The target is a DUF1476 domain-containing protein from Pseudomonadota.

Target sequence: MGRLFEDRERAEELLFARSEEARFLAHCNALRKLAAYAGERRGLDMQATETYAETLISLSVEGHRDAELLEQVRADIAARNDTIDASEMTAVFGRCLASAAEEMRATR

Starting binder sequence: DVEEIEELLEMLEEFEEASSDDFLRFLFKILKRVLEKLLAKVEELEDEDGGGGDDDDREKKIEKARKKYRNIRRAARRIRALLQ

Co-folded model of the target and the binder:
């Protein structure tokens, strides 16, 4: 049942090889945008926001999933007595991803 | 292991020096920092005194470190591809 499906999926992944690097770059940019949003909510200055972006990207590079990163961001916002629910956090990240993807297209 | 991590660190420094893109340089610096942290952890595991250490716990920590190394190496390869 999955053999033909898996072969097609593998072929698409091969065709995707170059875009995989571009998607990785866009994903890192999206995490930087997410950190900027969280920094604004938390009242961080520019340097602290940059450090937060480095932290999120580091966690992602180490293998943490996006869901884990979003929960970390929610917890950090909550620590400043500000609340954002999970669906709003997901929506914010979705906008970050879309913005990062659009910027990558503009620079190519 | 330690030698592999040190080799990747040298590669990342070479890639950072070759890169003219500020965002790519930012990412290489992050990768180097993460690798340096991992190297310190691996060295700690190799130097860990066996006083209270058990082999099963140590092996789990080593496997976790290998997983992080593979993830970091994959990220480095993706950024390297963008340089060319």
């Amino acid at each position: 049942m999955g053999r033909l499906f898996e072969d097609r999926e593998r072929a698409e992944e091969l065709l995707f090889a170059r875009s995989e690097e571009a998607r990785f770059l866009a994903h890192c940019n999206a995490l930087r945008k997410l950190a900027a949003y969280a920094g604004e909510r938390r009242g961080l200055d520019m340097q602290a926001t940059e450090t937060y972006a480095e932290t999120l990207i580091s966690l992602s590079v180490e293998g943490h999933r996006d869901a884990e990163l979003l929960e970390q961001v929610r917890a950090d916002i909550a620590a400043r007595n500000d609340t954002i629910d999970a669906s709003e956090m997901t929506a914010v990240f979705g906008r970050c991803l879309a913005s990062a993807a659009e910027e990558m297209r503009a620079t190519r | 292991d330690v030698e592999e991590i040190e080799e990747l660190l040298e590669m990342l420094e070479e890639f950072e020096e070759a890169s003219s893109d500020d965002f790519l340089r930012f990412l290489f610096k992050i990768l180097k920092r993460v690798l340096e942290k991992l190297l310190a952890k691996v060295e700690e595991l190799e130097d860990e005194d066996g006083g209270g250490g058990d082999d099963d716990d140590r092996e789990k920590k080593i496997e976790k470190a290998r997983k992080k190394y593979r993830n970091i190496r994959r990220a480095a390869r993706r950024i390297r591809a963008l340089l060319q």

All structures and binding effects described here are computed predictions, and none has been measured.

It would seem that tryptophan in place of the binder's Phe26, with asparagine in place of Arg78, leaves predicted affinity about where it was. On helix 2, the larger ring keeps the target's Glu50 and Glu54, adds hydrogen bonds to them, and reaches Arg32, Ala53 and Ile57. On helix 3, Asn78 loses arginine's salt bridge to the target's Glu20. Gain and loss may cancel, and the starting design remains the template.

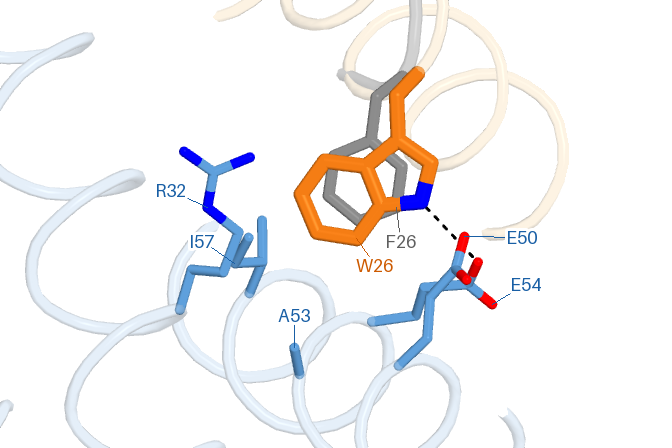
Tryptophan in place of Phe26 near the target's Arg32, Glu50, Ala53, Glu54 and Ile57, with the old side chain gray, the new one orange and target residues blue. Only one of the repeated predictions is pictured each time, with dashes for its possible hydrogen bonds; only those that persist from model to model count as bonds in the text.

Threonine in place of Val34 and valine in place of Ile79, when compared with the template, produce tighter predicted binding. Val34, on helix 2, rests against the target's Ser58 and Glu62. Threonine is similar in shape, but its hydroxyl forms a hydrogen bond to Ser58, a plausible source of the gain. Val79 keeps its contact with the target's Phe24, while the binder's Phe26 now touches Ile57 and its Lys68 touches Glu62. Both substitutions enter the template.

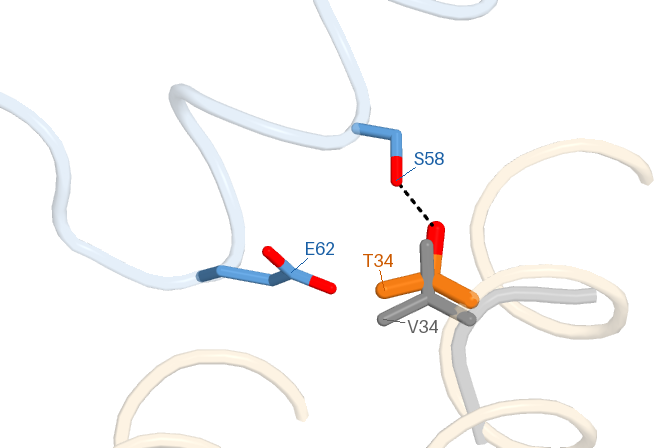
Threonine in place of Val34, beside the target's Ser58 and Glu62.

Introduced into this binder, lysine in place of Glu6 and methionine in place of Leu82 are a predicted improvement. Position 6, on helix 1, makes no lasting target contact. Met82, on helix 3, meets the target's Glu21 and Leu25 as leucine does, and the binder's Leu24 picks up contact with Leu25. Flexible methionine may fit more comfortably, though the contacts do not settle the cause. The pair is carried forward.

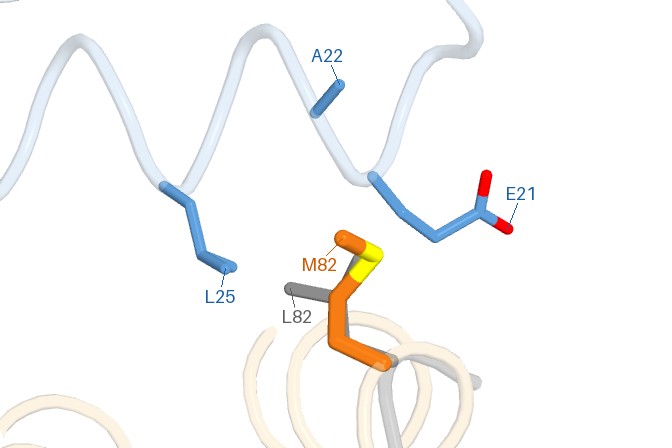
Methionine in place of Leu82, near the target's Glu21, Ala22 and Leu25.

The short version for methionine in place of Phe26 and lysine in place of Leu27: much worse predicted binding. In the template, these helix 2 neighbors share the target's Ile57, and Leu27 also covers Leu25 and Cys28. The variant cannot be placed reliably on the target. Putting a charge on that nonpolar patch is probably costly, as may be losing the ring.

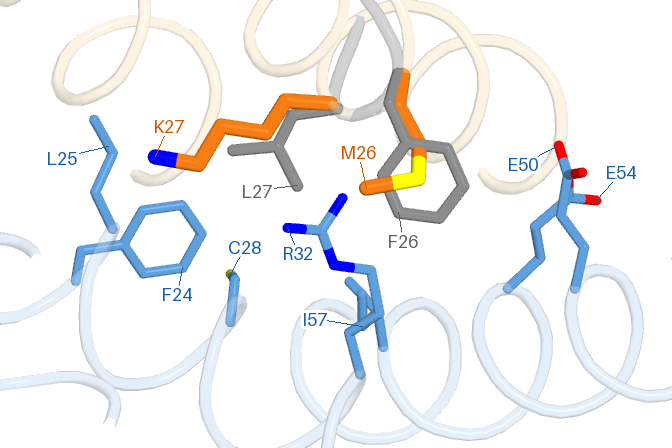
Methionine in place of Phe26 and lysine in place of Leu27, overlaid on the earlier design's pose, near the target's Phe24, Leu25, Cys28, Arg32, Glu50, Glu54 and Ile57.

After alanine in place of Leu27 and leucine in place of Ala81, the binder is expected to bind far more loosely. No dependable binding arrangement emerges. Alanine is probably too short to span the target's Leu25, Cys28 and Ile57, while Leu81 would bring a greasy side chain to the acidic Glu21.

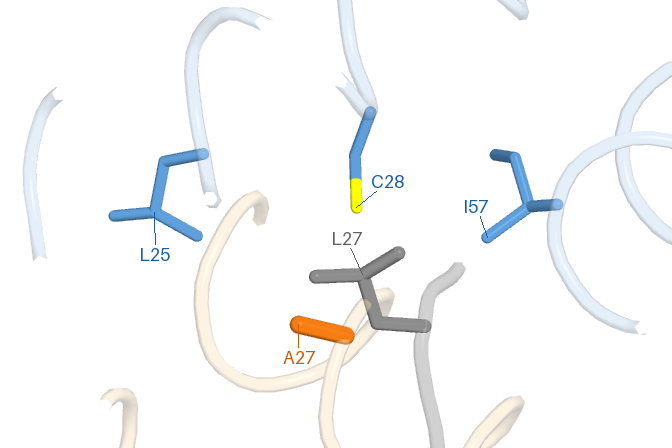
Alanine in place of Leu27, near the target's Leu25, Cys28 and Ile57.

It would seem that methionine in place of Phe26, with valine in place of Leu27, leaves predicted affinity lower. Met26 retains only the target's Arg32, and Val27 just grazes Phe24 and Leu25, so neither reaches Ile57. The binder's Lys29 also loses its salt bridge to Glu50. Being hydrophobic is apparently not enough without the right size and shape.

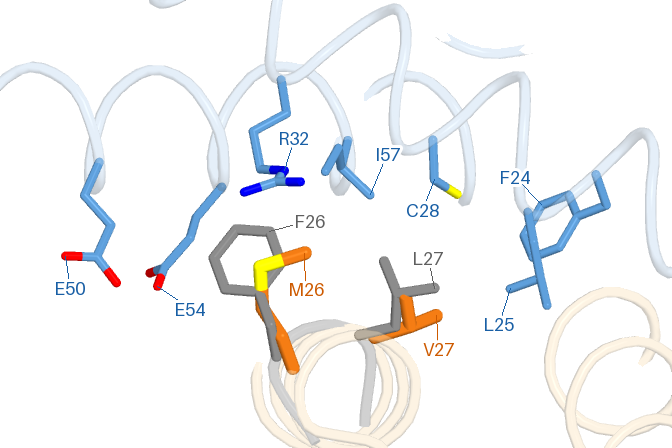
Methionine in place of Phe26 and valine in place of Leu27, near the target's Phe24, Leu25, Cys28, Arg32, Glu50, Glu54 and Ile57.

Glutamine in place of Phe23, lysine in place of Asn71 and phenylalanine in place of Val79 together produce far looser predicted binding than the template. The variant's position on the target is uncertain. Phe23, on helix 2, normally lies across the target's Leu25, Cys28, Asn29 and Arg32. On helix 3, Asn71 hydrogen-bonds to the backbone of Glu62, and Val79 touches Phe24. Disturbing any of these could contribute.

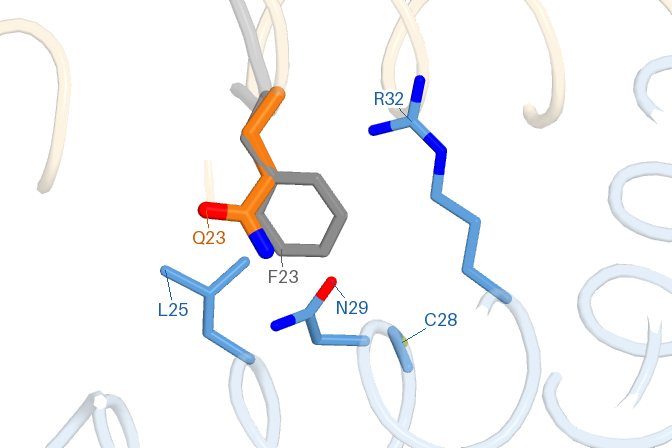
Glutamine in place of Phe23, near the target's Leu25, Cys28, Asn29 and Arg32.

Introduced into this binder, glutamate in place of Phe23 and leucine in place of Phe26 are a predicted setback. Glu23 keeps the target's Leu25 and hydrogen-bonds to Asn29, but gives up Cys28 and Arg32. Leu26 only brushes Arg32 and Glu54, and the binder's Leu24, Leu27 and Lys29 lose contacts too. The new hydrogen bond seems a poor exchange for broad aromatic surfaces.

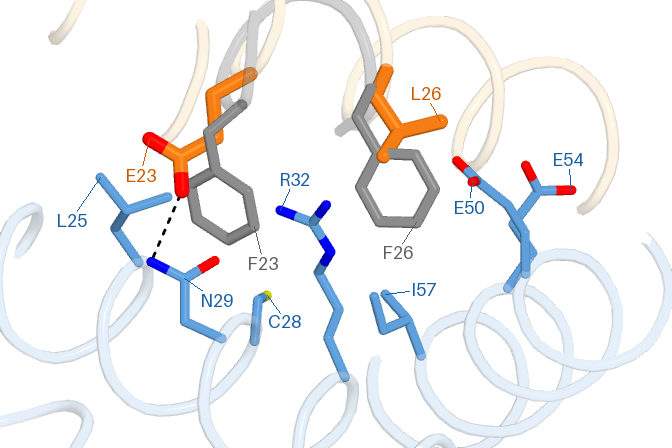
Glutamate in place of Phe23 and leucine in place of Phe26, near the target's Leu25, Cys28, Asn29, Arg32, Glu50, Glu54 and Ile57.

The short version for tyrosine in place of Leu31 and valine in place of Ala75: much worse predicted binding. In the template, Leu31 on helix 2 and Ala75 on helix 3 converge on the target's Val61, with Ala75 also touching Phe24. The variant finds no convincing fit, perhaps because the larger side chains crowd this spot.

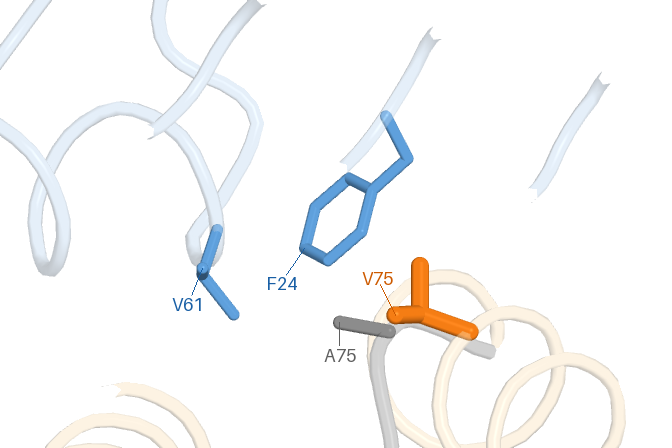
Valine in place of Ala75, near the target's Phe24 and Val61.

After phenylalanine in place of Leu27 and histidine in place of Ala81, modelled binding is far looser. Phe27 keeps the target's Leu25 and Cys28 but trades Ile57 for Phe24, while His81 still touches Glu21. The binder's Arg78 loses packing against Glu20 and Glu21, and its Lys29 loses the salt bridge to Glu50. The rigid ring may unsettle a site that leucine fits well.

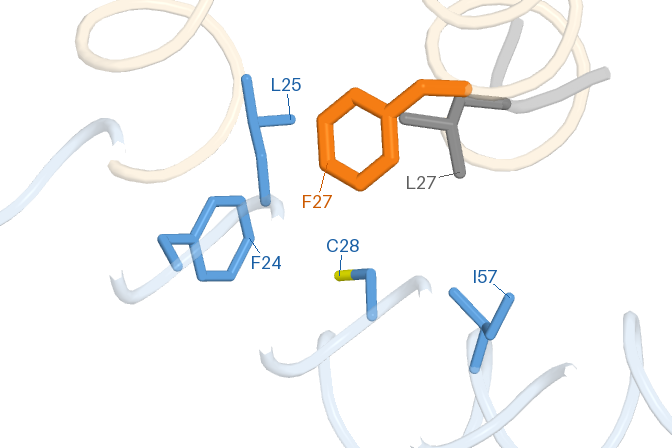
Phenylalanine in place of Leu27, near the target's Phe24, Leu25, Cys28 and Ile57.

It would seem that lysine in place of Phe26, with tyrosine in place of Thr34, leaves predicted affinity much lower. No trustworthy complex results. Lysine might look suited to the target's Glu50 and Glu54, but it offers no flat face and would sit near the positive Arg32. Tyrosine may be too bulky to reproduce threonine's hydrogen bond to Ser58.

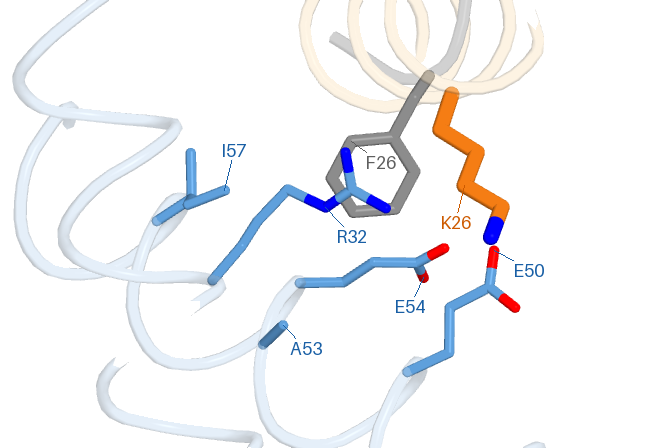
Lysine in place of Phe26, near the target's Arg32, Glu50, Ala53, Glu54 and Ile57.

Phenylalanine in place of Ala76 and lysine in place of Ala81, when compared with the template, produce tighter predicted binding. Both lie on helix 3, where position 76 has no persistent target contact before or after. Lys81 keeps alanine's contact with the target's Glu21 and adds a salt bridge to it. That charge pairing is the visible explanation, though Phe76 could help indirectly. Both join the template.

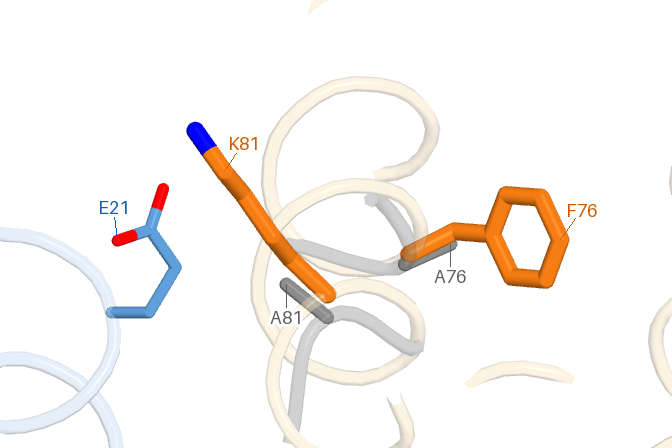
Lysine in place of Ala81 and phenylalanine in place of Ala76, with the target's Glu21.

Introduced into this binder, isoleucine in place of Val2, lysine in place of Glu13 and arginine in place of Ile62 are a predicted improvement. Positions 2 and 13 lie on helix 1 and position 62 on helix 3. None makes sustained target contact in either form, so the contacts do not explain the gain. All three are carried forward.

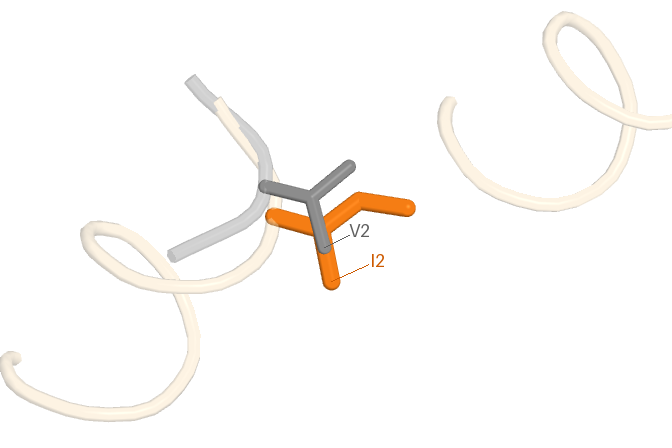
Isoleucine in place of Val2, with no target residue near enough to draw.

The short version for methionine in place of Ala75, phenylalanine in place of Arg78 and arginine in place of Lys81: much worse predicted binding. Arg81 preserves the salt bridge to the target's Glu21, but Phe78 loses Glu20 altogether. Met75 still meets Phe24 and Val61, yet the binder's Leu24 and Leu27 part from Leu25, and Leu27 from Ile57. Added bulk on helix 3 may be levering helix 2 away.

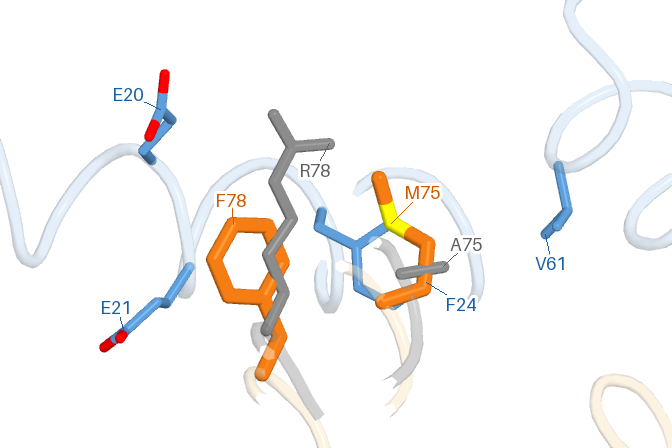
Phenylalanine in place of Arg78 and methionine in place of Ala75, near the target's Glu20, Glu21, Phe24 and Val61.

After asparagine in place of Ile30 and histidine in place of Lys81, the binder is expected to bind far more loosely. Ile30, on helix 2, nestles against the target's Glu54, Ile57 and Ser58. Asn30 stays there and hydrogen-bonds to Ser58 and the Glu54 backbone, but the binder's Phe23 and Leu27 lose Leu25. His81 drops the salt bridge to Glu21. The new hydrogen bonds apparently cannot offset these losses.

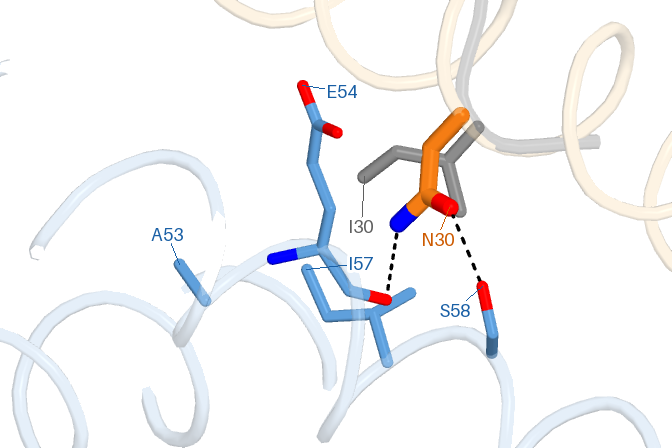
Asparagine in place of Ile30, near the target's Ala53, Glu54, Ile57 and Ser58.

It would seem that leucine in place of Phe26, with threonine in place of Lys68, leaves predicted affinity lower. Thr68, on helix 3, still touches the target's Glu62, though without lysine's charge. Leu26 keeps Glu54 but loses Arg32, Glu50 and Ile57, and the salt bridge from the binder's Lys29 to Glu50 disappears. The missing ring is again a likely cause.

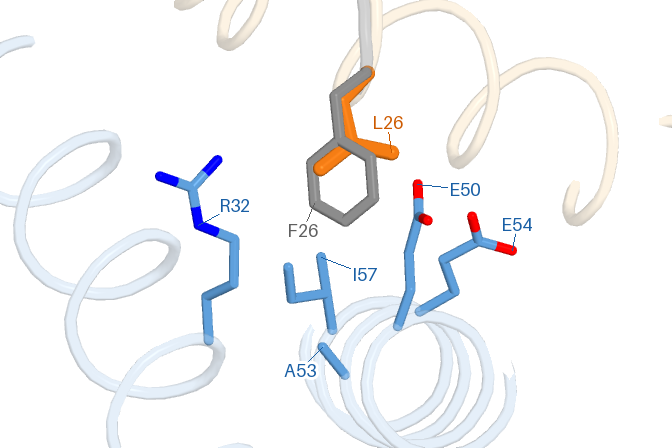
Leucine in place of Phe26, near the target's Arg32, Glu50, Ala53, Glu54 and Ile57.

Tyrosine in place of Asp21, glutamine in place of Phe23 and isoleucine in place of Met82 together produce far looser predicted binding than the template. The binder's position 21, in a loop, has no regular target contact either way, and Ile82 keeps methionine's partners. Gln23 hydrogen-bonds to the target's Asn29 but abandons Cys28 and Arg32, while the binder's Leu24 and Leu27 lose contacts. This suggests that Phe23 helps seat its neighbors.

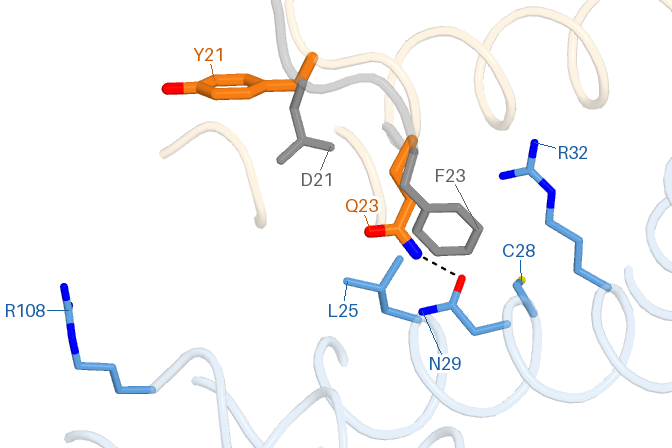
Glutamine in place of Phe23 and tyrosine in place of Asp21, near the target's Leu25, Cys28, Asn29, Arg32 and Arg108.

Introduced into this binder, arginine in place of Ile30 and lysine in place of Asn71 are a large predicted setback. The variant has no well-defined position on the target. Although the target's Glu54 and Glu62 are nearby, long charged side chains probably cannot replace isoleucine's fit against Ile57 or asparagine's short hydrogen bond to the Glu62 backbone.

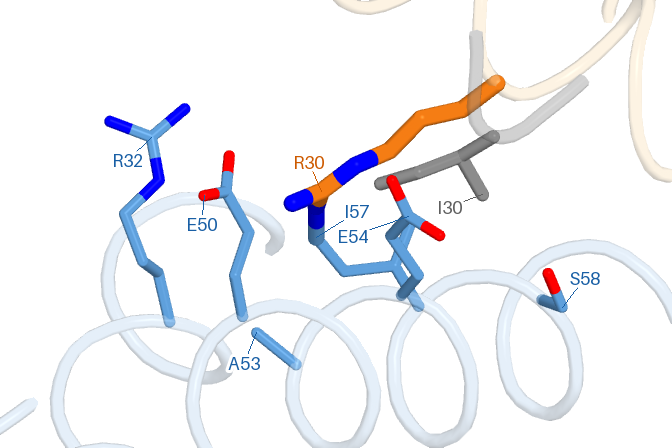
Arginine in place of Ile30, near the target's Arg32, Glu50, Ala53, Glu54, Ile57 and Ser58.

The best design overall carries Ile2, Lys6, Lys13, Thr34, Arg62, Phe76, Val79, Lys81 and Met82. It is predicted to bind far better than the starting design, with a confidently modelled interface.

Final binder sequence: DIEEIKELLEMLKEFEEASSDDFLRFLFKILKRTLEKLLAKVEELEDEDGGGGDDDDREKKREKARKKYRNIRRAFRRVRKMLQ

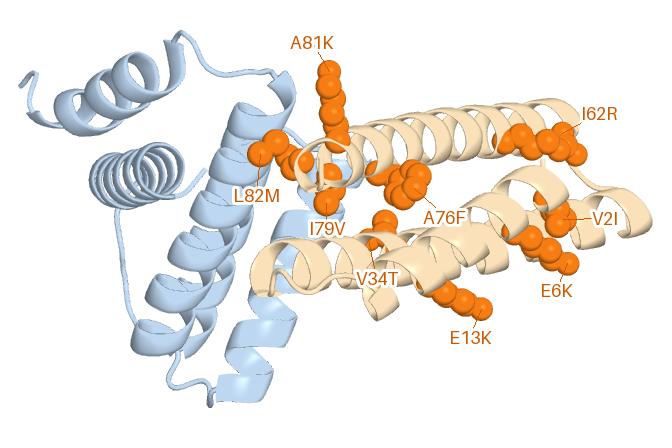
The final complex, with the target pale blue, the binder pale orange and side chains that differ from the start as orange spheres.

Because every trial combines substitutions, preferences at single positions are inferences. The predictions favor a closely fitted hydrophobic center on the binder's helix 2: phenylalanine at 23 over the target's Leu25, Cys28, Asn29 and Arg32, an aromatic ring at 26, and Leu27 and Ile30 against the target's Ile57. The binder's Leu31, Ile72 and small Ala75 surround the target's Val61, while its Val79 meets Phe24 and its Leu24 and Met82 meet Leu25.

Around that center, the predictions favor matched polar groups. The binder's Thr34 hydrogen-bonds to the target's Ser58, and its Asn71 to the Glu62 backbone. Its Lys29, Arg33, Arg78 and Lys81 pair with the target's Glu50, Glu54, Glu20 and Glu21, although losing Arg78 is tolerated alongside Trp26. The changes to avoid, by these predictions, are polar or charged residues at binder positions 23, 27 and 30, loss of the ring at 26, a smaller or larger residue at 27, extra bulk at 31, 34 or 75, and lysine at 71.